# A nanobody against the sulfur carrier protein ThiS

A lone arginine on a helix supplied the only positively charged side chain of the binding site, which otherwise consisted of strands and loops. The target was the sulfur carrier protein ThiS from the Bacteroidota/Chlorobiota group, and the binder was a nanobody. All structures and binding outcomes here came from computation, not from experiment.

Target sequence: MKVRVNSEKYELNDGDRVIALLKRLDLEGKKGFAVAVNAEVVPRSRWSDFLLHEEDEIIIISAAQGG

Starting nanobody: QVKLQESGGGLVQPGGSLRLSCASSVPLSSITVWGWYRQAPGKQRELVAGIFDNGITYYADSVKGRFTISRDDAKNTVFLQMNSLTTEDTAVYYCNAQSVYGDDVLTYWGQGTQVTVSS

A model of the two together, with the target as the first chain:
Amino acid sequence: MKVRVNSEKYELNDGDRVIALLKRLDLEGKKGFAVAVNAEVVPRSRWSDFLLHEEDEIIIISAAQGG
Amino acid sequence: QVKLQESGGGLVQPGGSLRLSCASSVPLSSITVWGWYRQAPGKQRELVAGIFDNGITYYADSVKGRFTISRDDAKNTVFLQMNSLTTEDTAVYYCNAQSVYGDDVLTYWGQGTQVTVSS
Repeated sequence: MKVRVNSEKYELNDGDRVIALLKRLDLEGKKGFAVAVNAEVVPRSRWSDFLLHEEDEIIIISAAQGG
Repeated sequence: QVKLQESGGGLVQPGGSLRLSCASSVPLSSITVWGWYRQAPGKQRELVAGIFDNGITYYADSVKGRFTISRDDAKNTVFLQMNSLTTEDTAVYYCNAQSVYGDDVLTYWGQGTQVTVSS
């Protein structure tokens, strides 16, 4: 399946969750950022079970100001 | 607490335009994403548009090309410019803020402003 991450196209496997994307981007285990899917922020506790779909728009953005 | 106040709703003819405003009690940059949602009678609330602190925007397919979300950080205000309105755009429009705090997402809603598109 194809998704967009910060406006760049990525190809993922069908059934991939947010955490799988983060592993491919070398962001797993890093802090100070937020993930939104289609403009809805996904809490960190949901990254392992939040399914991604074809053409999802994913935004990864700094969130250090809250932390 | 974050307080959001919408304004700019009203009655407009099909094909018309409206500009919604959302005044925020906090700096816009303290929020991860600003959004506009709408709820028509008998329907579930749906996301219309979002704007992130880095300036990236998102639009629902039903409004792409007709609606523009924007922000004025100096005035602590988020806008929704709505052009080419149809009766299907009739709804209460809500300003929304989503902020990350630790592992949690904190969500804030305005009171809503009515938009009615009718002949």

Residues were numbered sequentially along each chain, without an antibody numbering scheme. Each round made one or more replacements in the parent, the best design up to that point.

## CDR1 and CDR2 against the strands

Round 1 altered the binder by T to Y at position 32, Y to N at 58 and G to A at 102. T32 had touched target V41 and I61, Y58 had lain against target N38, A39 and E57, and G102 had no steady partner. The predicted grip loosened. Y32 added target A34 and hydrogen-bonded to its backbone, but N58 only grazed the surface, and binder F52 and V100 lost target A39 and A63, respectively. No single replacement could be blamed.

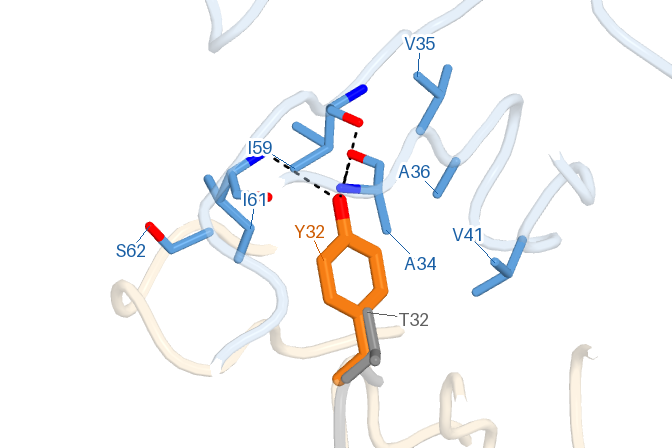
T to Y at position 32, with the old side chain gray, the new one orange and target residues, including A34, V41 and I61, blue. The close-ups each come from a single predicted structure, whose polar contacts are dashed; the description keeps to bonds found in a majority of the models.

Round 2 changed F to L at position 52, where the ring had covered target A36, A39, I59 and I61. Predicted affinity fell far below the parent's. The variant could not be placed reliably, so the idea that leucine underfilled this hydrophobic patch remained an inference.

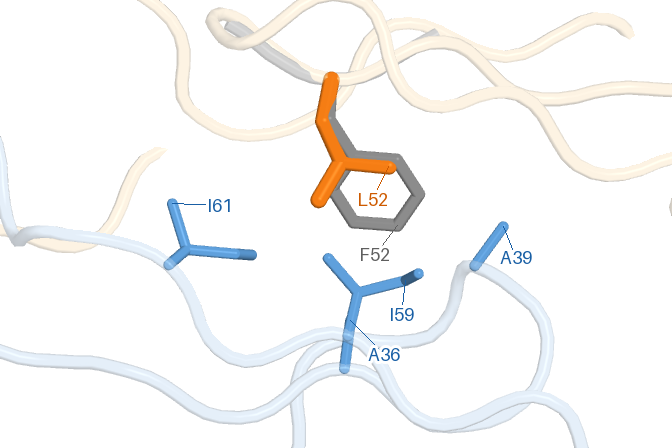
F to L at position 52, beside target A36, A39, I59 and I61.

Round 3 combined T to F at position 32, I to Y at 56 and Y to H at 58. On the target, T32 had met V41 and I61, I56 had met I59, and Y58 had met N38, A39 and E57. With these replacements, the binder was expected to bind better, and it became the parent. F32 added target A34, Y56 added target N6, and H58 hydrogen-bonded to target E57 while staying against N38 and A39. Broader aromatic coverage and the new bond probably helped, though their shares could not be separated.

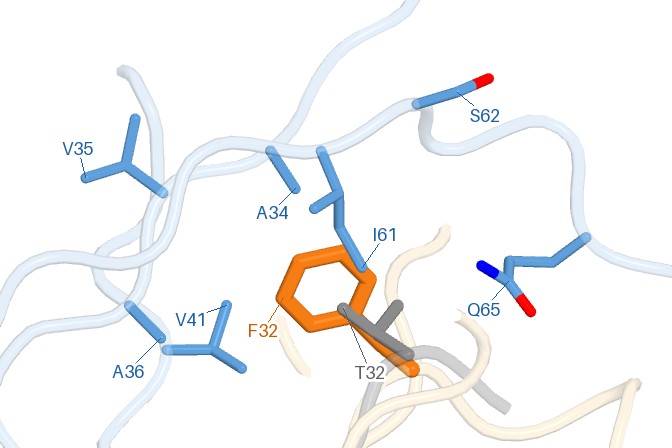
T to F at position 32, beside target A34, V41 and I61.

Round 4 tried H to N at position 58, where histidine had touched target N38 and A39 and bonded to E57. All told, the variant bound more weakly in the model. N58 kept the hydrogen bond but lost the packing, although binder L47 picked up target N38. The ring apparently offered something beyond the bond.

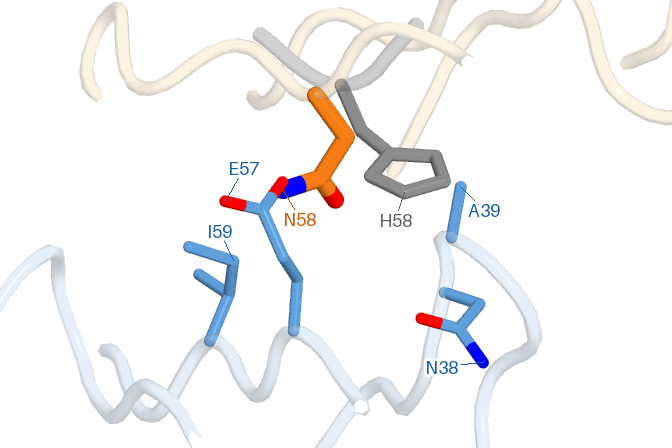
H to N at position 58, beside target N38, A39 and E57.

Round 5 altered the binder by F to Y at position 32, which had rested on target A34, V41 and I61. The computed grip stayed about as it was, and F32 was retained. Tyrosine kept those contacts and hydrogen-bonded to the backbone of target A34 and I61, perhaps only repaying the cost of taking its hydroxyl out of water.

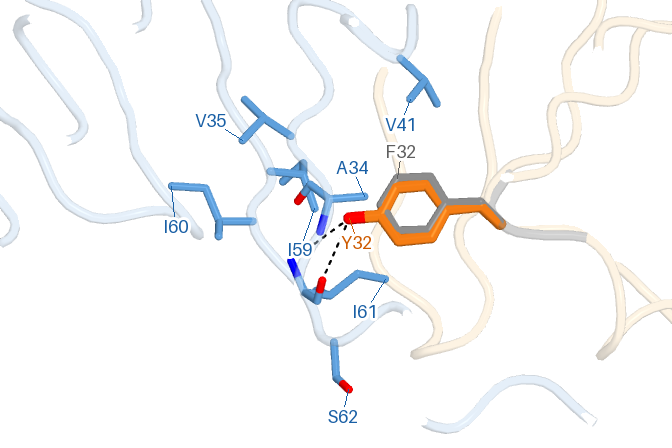
F to Y at position 32, beside target A34, V41 and I61.

Round 6 brought F to N at position 32, Y to I at 56 and H to Y at 58. On the target, F32 had touched A34, V41 and I61; Y56, N6 and I59; and H58, N38, A39 and E57. Predicted affinity fell steeply. N32 merely brushed target I61 and S62, the N6 contact and E57 hydrogen bond vanished, and binder N54 left target I61. Losing hydrophobic cover at 32 probably compounded the reversal of the other positions to their starting residues.

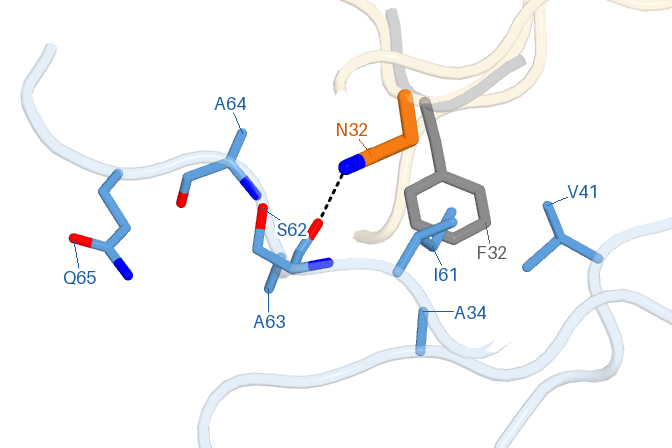
F to N at position 32, beside target A34, V41, I61 and S62.

## CDR3 along the target loops

Round 7 changed V to M at position 105, where valine had sat against target V41 and P43. With methionine there, the binder was predicted to bind worse. M105 touched the same residues, so the contacts did not explain the loss. A longer, flexible side chain may have cost more to hold in place.

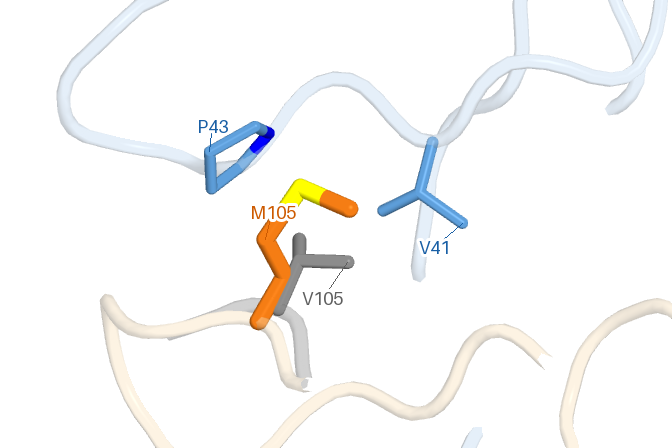
V to M at position 105, beside target V41 and P43.

Round 8 tried S to Y at position 99, which had made no lasting target contact. Overall, the variant bound more strongly in the model and became the parent. Y99 only skimmed target Q65 and G66, but binder V100 gained target V41, and binder D103 formed a backbone-to-backbone hydrogen bond with the target's arginine, R44. The benefit seemed indirect, possibly through a better-seated CDR3.

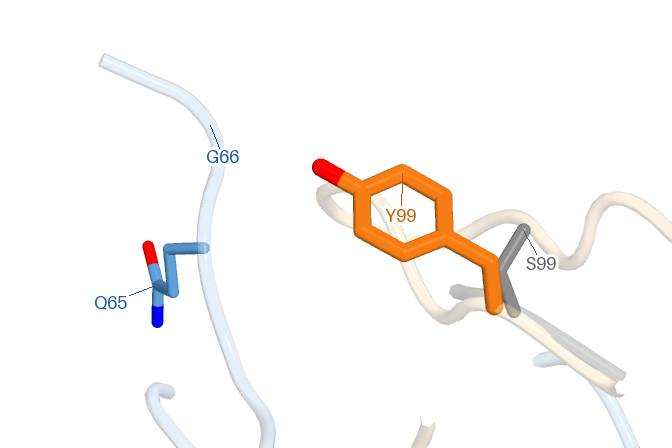
S to Y at position 99, beside target Q65 and G66.

## The surface around target I61

Round 9 altered the binder by F to Y at position 32, Y to I at 56 and H to S at 58. On the target, F32 had covered A34, V41, I61 and A63; Y56, N6 and I59; and H58, N38, A39 and E57. The predicted grip loosened greatly, and no trustworthy arrangement of the complex emerged. Since Y32 alone had been neutral, suspicion fell on the loss of the rings at 56 and 58.

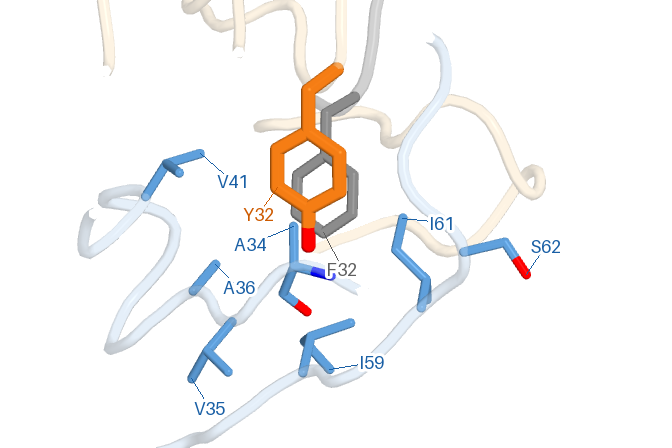
F to Y at position 32, beside target A34, A36, V41 and I61.

Round 10 isolated F to Y at position 32, where the parent touched target A34, V41, I61 and A63. Computed affinity stayed roughly level, and F32 remained. Tyrosine preserved the packing and again bonded to the backbone of target A34 and I61, while binder Y56 gained I61. As in round 5, the hydroxyl seemed to bring no net benefit.

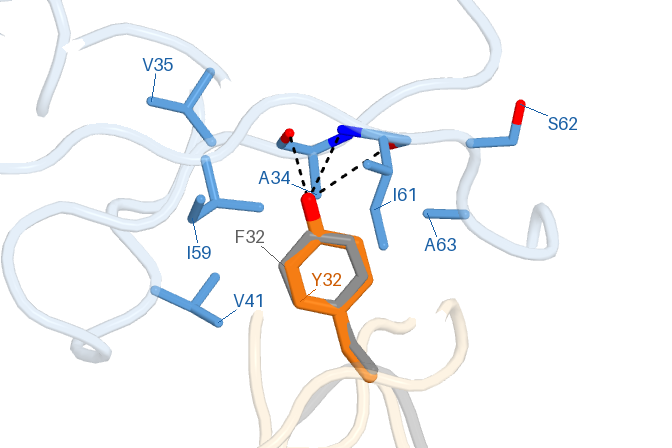
F to Y at position 32, beside target A34, V41, I61 and A63.

Round 11 repeated F to L at position 52, whose ring still lay over target A36, A39, I59 and I61. With this replacement, the binder was expected to bind worse. L52 held target A39 and I59 but lost A36 and I61. Elsewhere, binder V33 gained target A39 and binder V100 lost target A63. Together with round 2, this suggested that leucine was too small to span the patch.

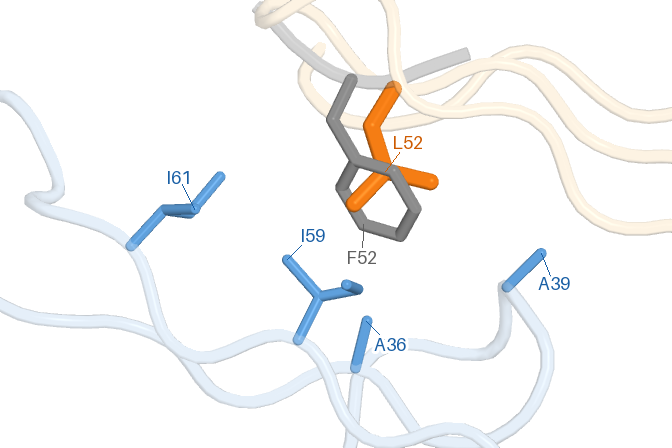
F to L at position 52, beside target A36, A39, I59 and I61.

Round 12 changed D to Y at position 53, where aspartate had lacked a steady target partner. All told, the variant was predicted to bind more strongly, and it was carried forward. Y53 lay against target I61, S62 and Q65 and hydrogen-bonded to the S62 backbone. Binder S29 and V100 gained backbone hydrogen bonds to target G66 and Q65, respectively, while binder N54 left target I61 and V100 left target A63. The ring probably extended the interface toward the target's C-terminal tail.

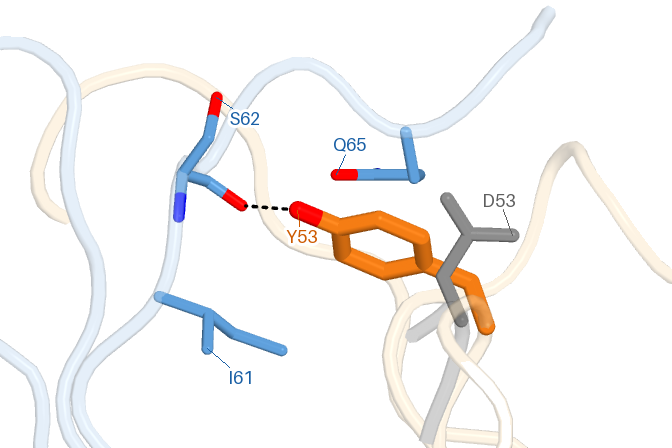
D to Y at position 53, beside target I61, S62 and Q65.

## Target A39, V41 and their neighbors

Round 13 altered the binder by H to P at position 58, which had touched target N38 and A39 and bonded to E57. The modelled grip loosened. Proline scarcely reached A39, and the bonds from binder S29 and V100 to the tail disappeared, as did the contact of V100 with target A34. Binder L47 and Y99 gained target N38 and G67, respectively. Proline's inability to donate a hydrogen bond, and perhaps its rigid backbone, offered a likely explanation.

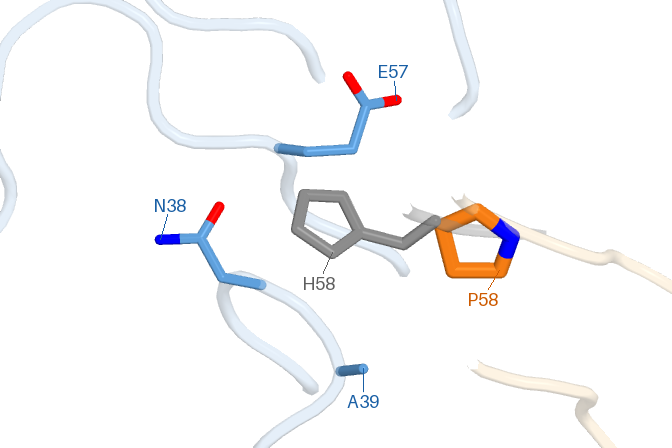
H to P at position 58, beside target N38, A39 and E57.

Round 14 tried F to Q at position 32, where the ring had contacted target A34, V41 and I61. Predicted affinity fell relative to the parent. Q32 kept only I61, and binder S29 and V100 again lost their bonds to the tail. A flexible amide seemed a poor substitute for a ring on this nonpolar surface.

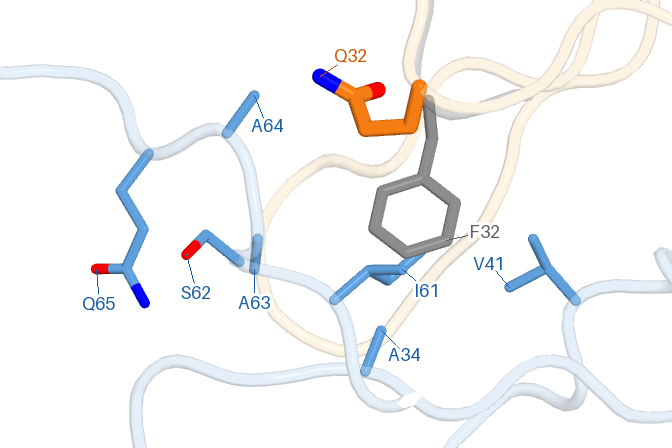
F to Q at position 32, beside target A34, V41 and I61.

Round 15 changed Q to R at position 98. Glutamine had hydrogen-bonded to the backbone of target A39 and V41 and leaned on V41. With arginine in place, the binder was predicted to bind worse. R98 still touched V41 and formed a salt bridge with target E40, but the backbone bonds were gone. Binder D103 also lost its backbone bond to target R44, and binder V105 left target P43. The charge pair apparently could not make up for the amide's close fit.

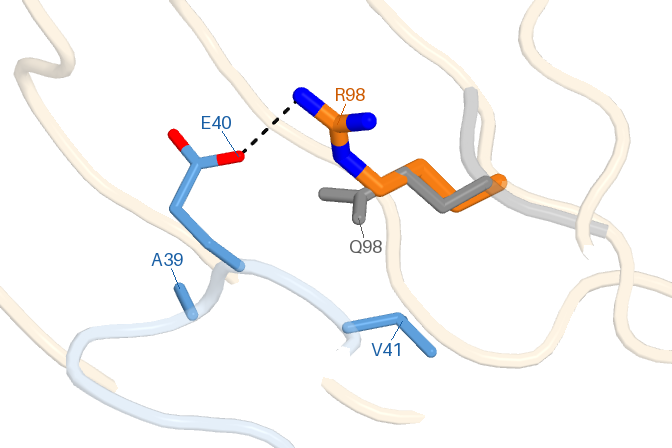
Q to R at position 98, beside target A39, E40 and V41.

## Contacts near target N6 and P43

Round 16 tried Y to F at position 56, where tyrosine had touched target N6, I59 and I61. On balance, the variant bound much the same in the model, and Y56 stayed. F56 lost N6 but kept the isoleucines, suggesting that the hydroxyl contributed little.

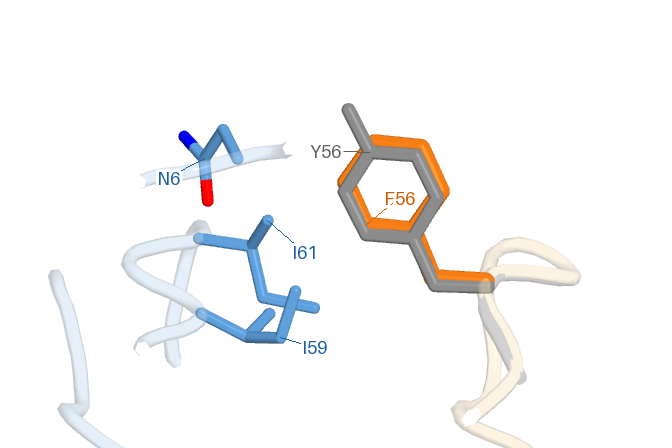
Y to F at position 56, beside target N6, I59 and I61.

Round 17 altered the binder by D to E at position 104, which had only grazed target P43. The predicted grip was essentially unchanged, and the parent was kept. E104 found no steady partner, and binder D103 lost its backbone bond to target R44. Either acid probably faced mostly solvent.

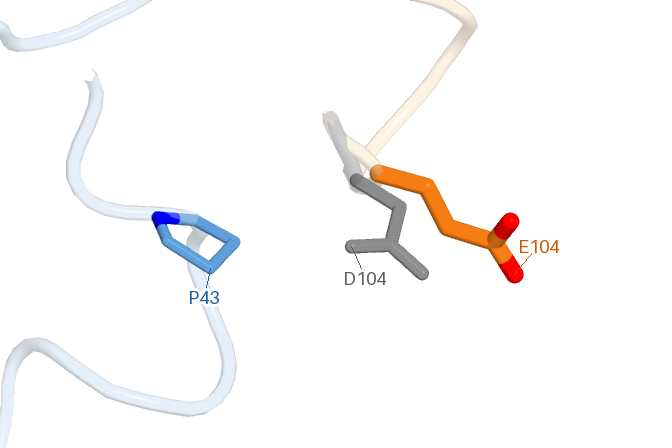
D to E at position 104, beside target P43.

## The whole interface

The best design came from round 12 and was predicted to bind far better than the start, with a confidently modelled interface. It carried T to F at position 32, D to Y at 53, I to Y at 56, Y to H at 58 and S to Y at 99.

Final nanobody: QVKLQESGGGLVQPGGSLRLSCASSVPLSSIFVWGWYRQAPGKQRELVAGIFYNGYTHYADSVKGRFTISRDDAKNTVFLQMNSLTTEDTAVYYCNAQYVYGDDVLTYWGQGTQVTVSS

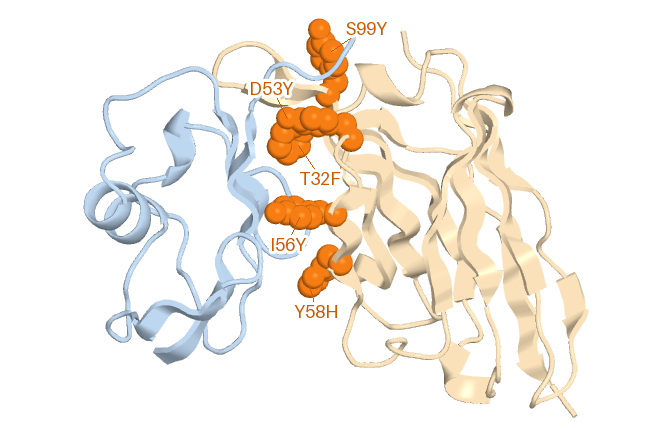
The final complex, with the target pale blue, the binder pale orange and the side chains that differ from the start as orange spheres.

The predictions favored aromatic binder residues over the target's hydrophobic strands: F or Y at 32 against A34, V41 and I61, F at 52 spanning A36 to I61, and Y or F at 56 over I59. Tyrosine at binder position 53 extended that cover toward the tail. Among the polar contacts, they favored H at 58, which combined packing with a bond to target E57, and Q at 98, which bonded to the target backbone. In CDR3, V was preferred to M at 105, and Y at 99 seemed to help indirectly. Binder D103 paired with target R44, although no replacement tested its importance.

The predictions argued against amides at 32, leucine at 52, asparagine or proline at 58, and arginine at 98. An added hydrogen bond or salt bridge did not by itself ensure better computed binding, and the favored designs widened their contact with the target while keeping the central packing intact.